Side-chain choices for a minibinder against a DUF6894 protein

A surface that mixes charged and oily side chains is awkward to bind: a partner must cover the nonpolar groups without stranding the charges away from water. The site considered here, on a DUF6894 domain-containing protein from Hyphomicrobiales, poses this problem with many carboxylates, several arginines and hydrophobic residues among them.

The target sequence is MRYFFHIRDGEDLILDQEGSDCASLAAAIEEAKADARELMAERLRSGRELDGQSFEIVDDAGLLAAVVRFKDALPL

The starting binder, a helical minibinder of 92 residues, is SPINLSKRERRVAVKAVIPIRRMFRDFKKRPSRSKIRRLFFSLLTHVKEVAQEEGVPEEELEELVESIVELPDKELVELIEELAEEAEAEEQ

Co-folded model of the target and the binder:
């Protein structure tokens, strides 16, 4: 099943035009969490502050299926 | 070049590529969709930050972002490769 991993940054939405094929919504959520962790790591290595960004996961029917905040992907 | 950039837009893009060159150089022969997506989002994040630091008008930034967002994966990789070469040339 194809999911689109749009990045929400306040009022700005950066579209994932290509999407990814995932086995399920749960798999898409885990992929989004893994991507968020890698993006935050790159940001820290670049000396930048972490933003309040999130993934908005949309299915191929155009429906919002999940929201994954970048901070919530971090282990506690 | 996969897209037409103004002189100012290109300067912004060259600066934005510098911090992500490590991600780009770690690519294998055929990077996964996830790696390309991460490269894409990191590039756009740095473009926005550099544009703010350089005082680029919001409308011009939005046009630049839209141009990059619409690129297919192959053209995105080509753009980043081109910008990285330009950044290295400027560092001599």

Every structure and outcome here comes from computational prediction, and none from a binding experiment. Each mutant is compared with the parent, meaning the best design up to that point.

We begin with S34N+S42K, both in helix 2 of the binder. S34 hydrogen-bonds to target D35, and S42 to target E42. With this pair in place, the binder is predicted to hold the target more loosely, so the parent stays. The mutant cannot be placed reliably on the target, and neither substitution can be singled out.

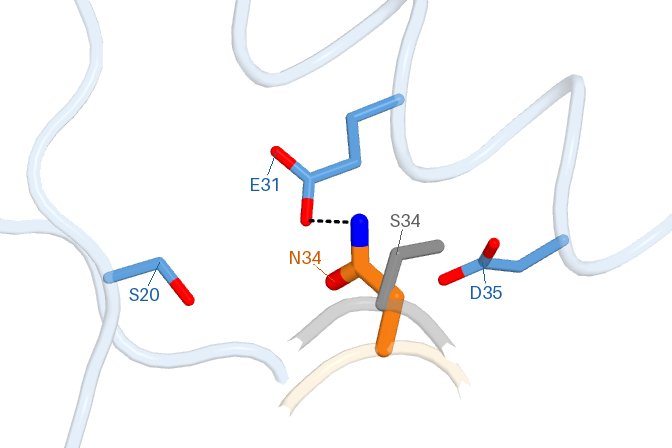
S34N near target S20, E31 and D35, with the old side chain gray, the new one orange and target residues blue. In every panel, a dashed line is a polar contact in that particular model; the text counts only contacts that most of the models share.

H46F+E49K lies farther along helix 2. H46 hydrogen-bonds to target E42, while E49 forms salt bridges with target R43 and R48. In the model, the pair seems highly unfavorable to binding, and it is dropped. No trustworthy complex emerges. A lysine facing those arginines would plausibly turn attraction into repulsion, though H46F may share the blame.

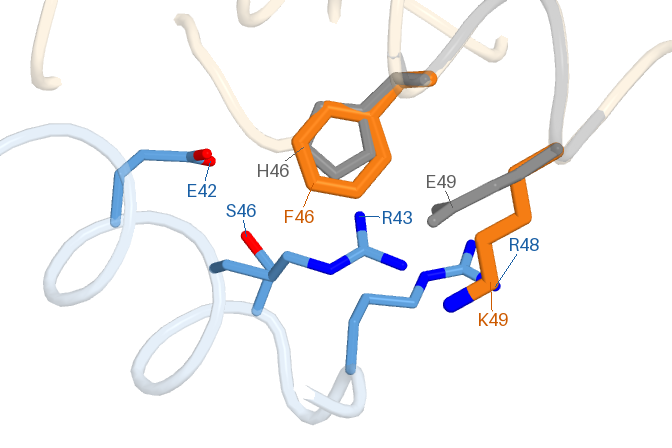
H46F+E49K laid onto the parent's pose, near target E42, R43, S46 and R48.

R38M+F40R also alters helix 2. R38 rests against target D35, E38 and L39 and pairs its charge with D35; F40 touches target I14. The predicted effect on binding is an improvement, and this mutant becomes the parent. M38 keeps the packing without the salt bridge, and R40 still meets I14. Nearby, binder R33 gains a salt bridge to target E18, while binder E49 and E53 lose theirs to target R43 and R48, respectively. Methionine may suit the leucine, and arginine the generally acidic surface, but their contributions cannot be separated.

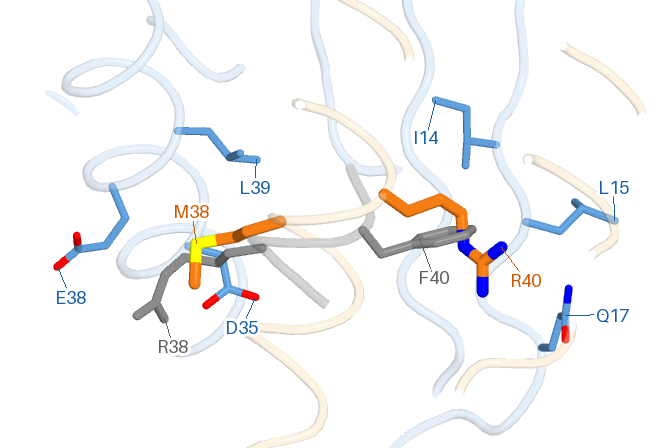
R38M+F40R with target I14, L15, Q17, D35, E38 and L39.

H46I replaces the histidine that hydrogen-bonds to target E42. Binding is expected to get neither stronger nor weaker, and the parent stays. The isoleucine only grazes target R48, so the hydrogen bond appears dispensable.

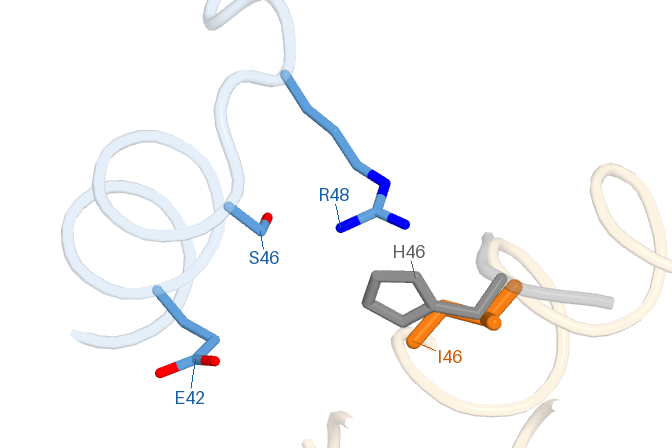
H46I with target E42, S46 and R48.

R33T, early in helix 2, removes an arginine that pairs with target E18 and hydrogen-bonds to the backbone of target G19. With threonine there, the binder is predicted to bind as before, and R33 is retained. T33 makes only glancing contact, while binder D73 replaces E70 as a backbone partner of target Q17. The salt bridge may be worth little, as is common where water competes for the charges.

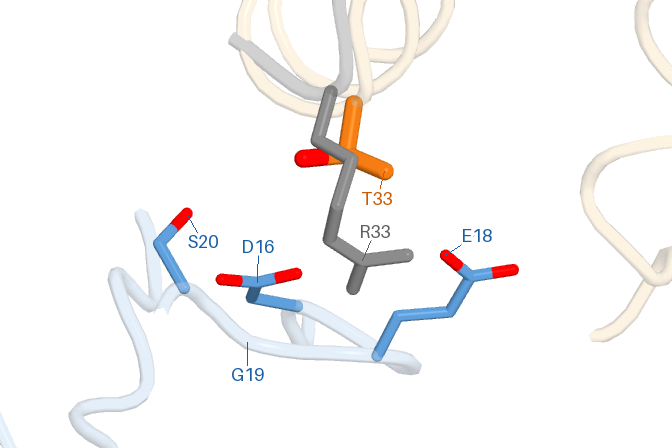
R33T with target D16, E18, G19 and S20.

S42W puts a large ring where serine now just brushes target L39 and E42. It seems inconsequential for modelled binding and is not kept. Tryptophan lies against target L39, E42, R43 and R48, but binder T45 loses its contact with R48 and binder H46 its bond to E42. The gains and losses may cancel.

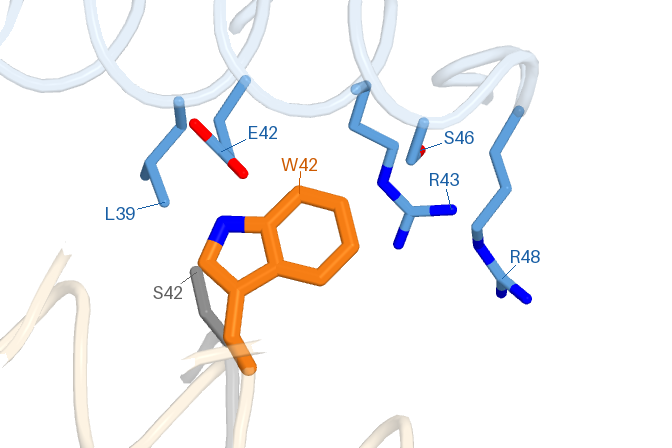
S42W with target L39, E42, R43, S46 and R48.

S42H+P72Q changes the same serine and a loop proline lightly touching target Q17. The computed effect is neutral, leaving the parent unchanged. H42 settles against target L39 and E42, Q72 remains marginal, and binder H46 switches its hydrogen bond from target E42 to R48. Again, extra packing at binder position 42 seems to buy little.

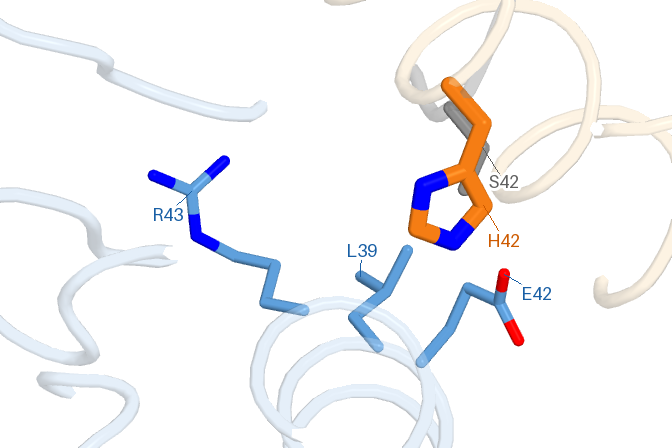
S42H with target L39, E42 and R43.

P19D+F41W alters a helix 1 proline at the fringe of target E42, and a helix 2 phenylalanine nestled among target I7, D9, I14, L39, R43 and F70. Binding is predicted to weaken, and the pair is discarded. W41 occupies much the same pocket, trading target D9 for Q53, while D19 hardly reaches target E42 and R48. The larger ring may fit less comfortably, or the new carboxylate may be unwelcome near E42.

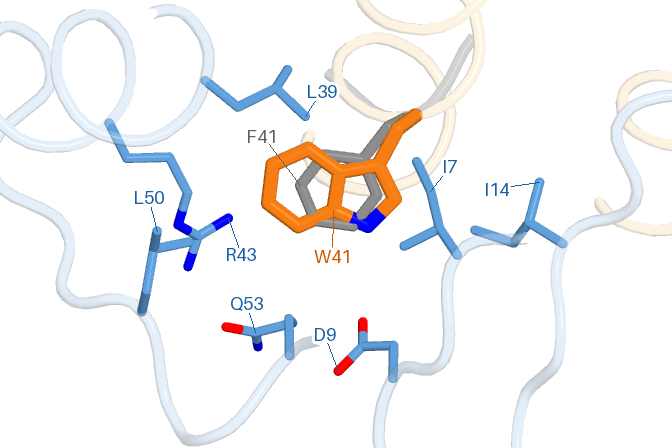
F41W among target I7, D9, I14, L39, R43, L50 and Q53.

S34T adds a methyl group to a serine that, in this parent, only skims target E31 and D35. With threonine in place, the binder is modelled as binding more loosely, so serine stays. T34 both hydrogen-bonds to D35 and packs against it; these contacts do not explain the loss.

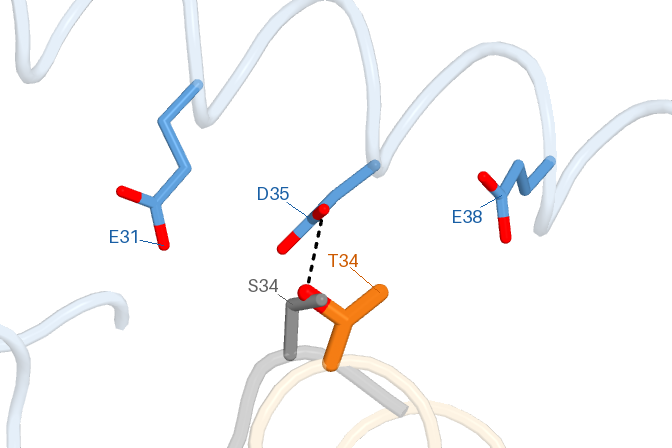
S34T with target E31, D35 and E38.

P19E+R37F changes the proline near target E42 along with a helix 2 arginine. R37 lies against target F5 and D16, forms salt bridges with target D16, E31 and D35, and hydrogen-bonds to target S20. The pair appears strongly unfavorable to predicted binding and is rejected. There is no dependable structure to inspect. Phenylalanine can supply neither the charge nor the hydrogen bonds, which makes R37F the likelier cause, although it is not tested alone.

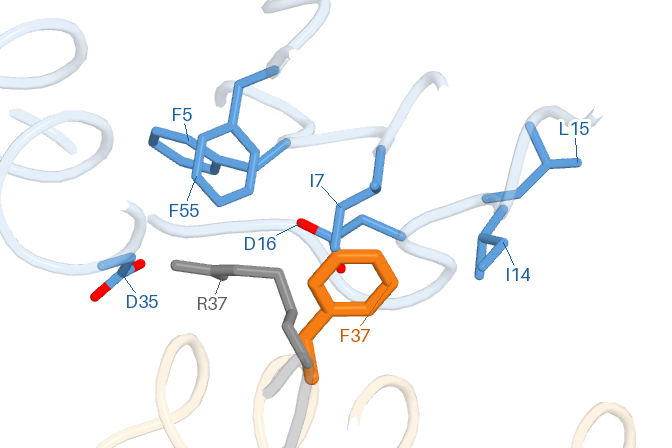
R37F with target F5, I7, I14, L15, D16, D35 and F55.

I20V shortens a helix 1 residue in faint contact with target E42. Its effect on computed binding is neutral, and it is not carried forward. Valine has no consistent target partner, as befits a peripheral position.

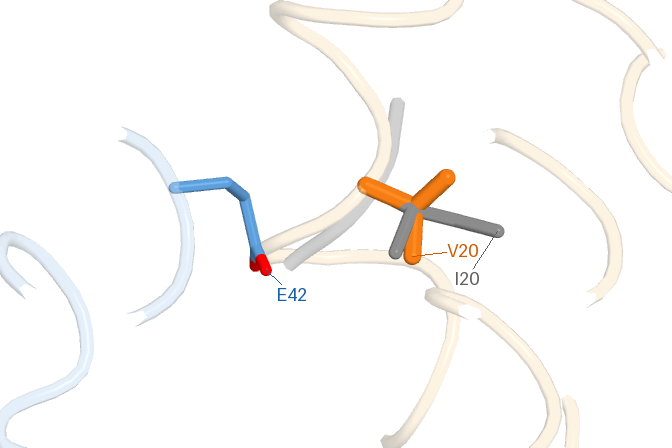
I20V with target E42.

R33E reverses the charge of the arginine that engages target E18 and G19. The expected result is neither stronger nor weaker binding, so the parent stands. E33 instead touches target S20 and hydrogen-bonds to it. Together with R33T, this suggests that the position needs no positive charge.

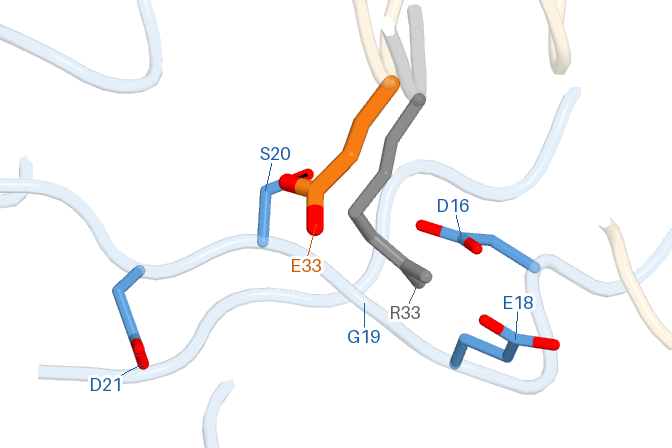
R33E with target D16, E18, G19, S20 and D21.

V69K is in helix 3, where valine has a backbone hydrogen bond to target Q17. With lysine there, the binder is predicted to bind far more tightly, and this mutant becomes the parent. K69 keeps that bond, forms a salt bridge with target D12, hydrogen-bonds to the backbone of target L13 and lies along target I14. Lysine probably suits this strand because its hydrocarbon stem covers a nonpolar side chain while its charged tip reaches oxygen atoms.

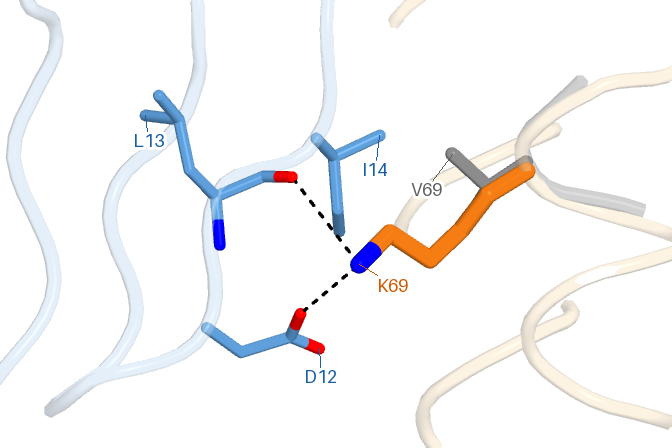
V69K with target D12, L13 and I14.

D73N, in helix 4, neutralizes an aspartate close to the like charge of target E18. Judged against the parent, predicted binding improves, and the substitution is kept. N73 hydrogen-bonds to E18 and makes a backbone hydrogen bond with target Q17, as binder K69 gives up its own. An amide of nearly the same shape has apparently exchanged repulsion for attraction.

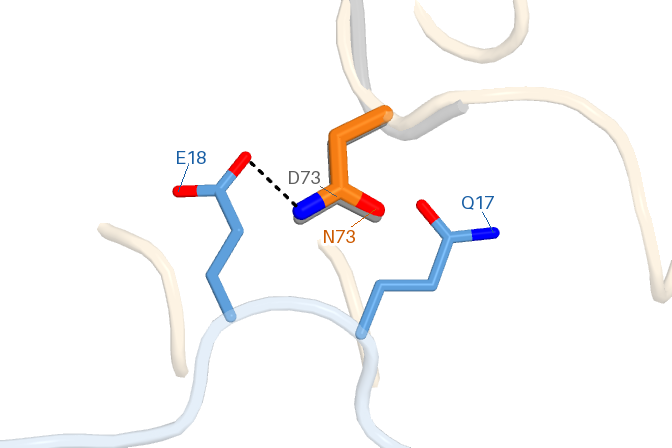
D73N with target Q17 and E18.

P19R replaces the helix 1 proline, which now lightly contacts target E42 and S46. Modelled binding gets neither stronger nor weaker, and proline stays. The arginine scarcely reaches E42 and forms no salt bridge, which may be why its charge adds nothing.

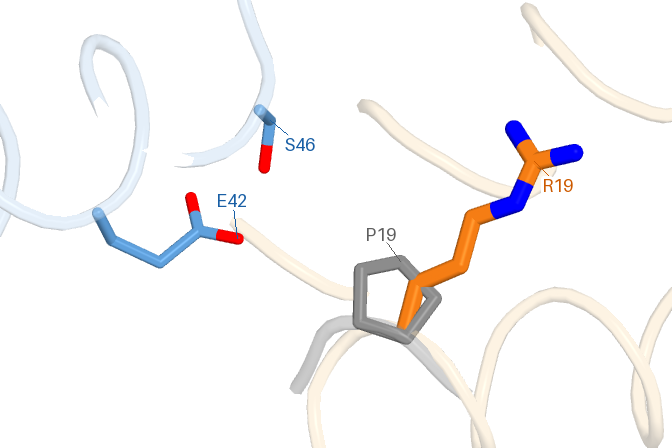
P19R with target E42 and S46.

R33S+E49Y changes widely separated sites on helix 2. R33 engages target E18 and G19 but sits near the like charge of target R2; E49 forms a salt bridge with target R48. The pair seems favorable to predicted binding and joins the parent. S33 keeps the E18 packing and the G19 backbone bond without any charge. Y49 lies against target R43 and R48 and hydrogen-bonds to R43, while binder E53 regains its salt bridge to R48. Tyrosine often pairs well with arginine, and serine may relieve repulsion, but neither is tested alone.

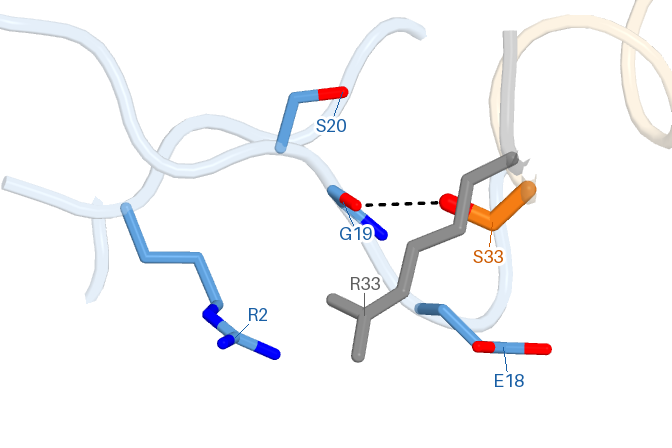
R33S with target R2, E18, G19 and S20.

M38L+S42K replaces the methionine resting on target D35, E38 and L39, and the serine skimming target L39, E42 and R43. With both in place, the binder is predicted to bind more loosely, and the parent stays. K42 forms salt bridges with target E38 and E42, but L38 no longer reaches E38. Binder M23 also loses target E42, and binder F41 loses target L50 and Q53 while gaining R43. The lost packing may outweigh the new charge pairs.

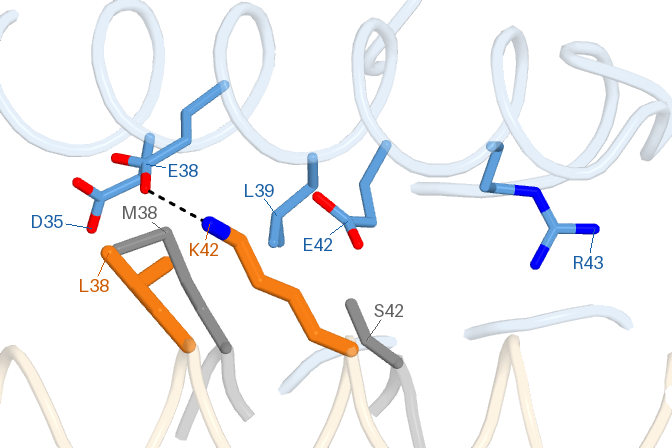
M38L+S42K with target D35, E38, L39, E42 and R43.

The best design of the series carries R33S+R38M+F40R+E49Y+V69K+D73N. It ranks far above the starting binder in predicted binding, and its interface is modelled with confidence.

Its sequence is SPINLSKRERRVAVKAVIPIRRMFRDFKKRPSSSKIRMLRFSLLTHVKYVAQEEGVPEEELEELVESIKELPNKELVELIEELAEEAEAEEQ

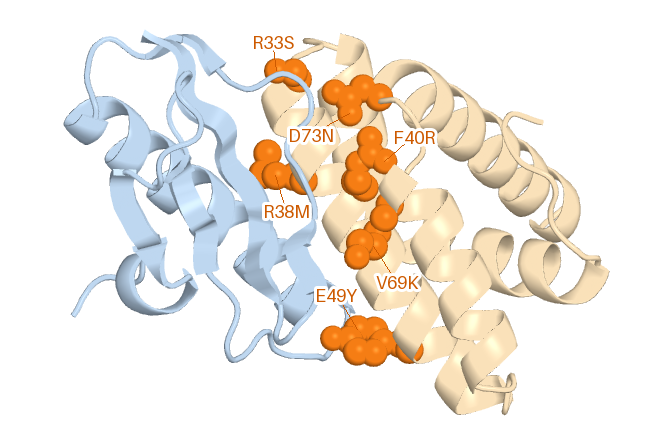
The whole final complex, with the target pale blue, the binder pale orange and side chains that differ from the start as orange spheres.

The predictions favor an interface built on binder helix 2. At its heart are an arginine at 37, meeting target D16, E31 and D35, and a phenylalanine at 41, in the pocket lined by target I7, I14, L39 and F70. Around them, the preferred design has methionine at 38 against target L39, arginine at 40 against target I14, a small polar residue at 33, and tyrosine at 49 against target R43 and R48. These preferences rest on contacts and paired substitutions, so each is an inference.

The clearest single-substitution evidence lies outside that helix. The predictions favor lysine at binder position 69, reaching target D12 across I14, and a neutral hydrogen-bonding amide at 73 beside target Q17 and E18. Binder positions 20, 33 and 46 tolerate the single substitutions tried, and neither arginine at 19 nor a ring at 42 brings a predicted gain.

The predictions argue against an acid at binder position 73 and against enlarging the serine at 34. With less certainty, because each came with a second substitution, they also disfavor phenylalanine at 37 or 46, tryptophan at 41, leucine at 38, an acid at 19, and lysine at 42 or 49. Overall, they favor side chains that match the local charge while preserving the packing of their neighbors.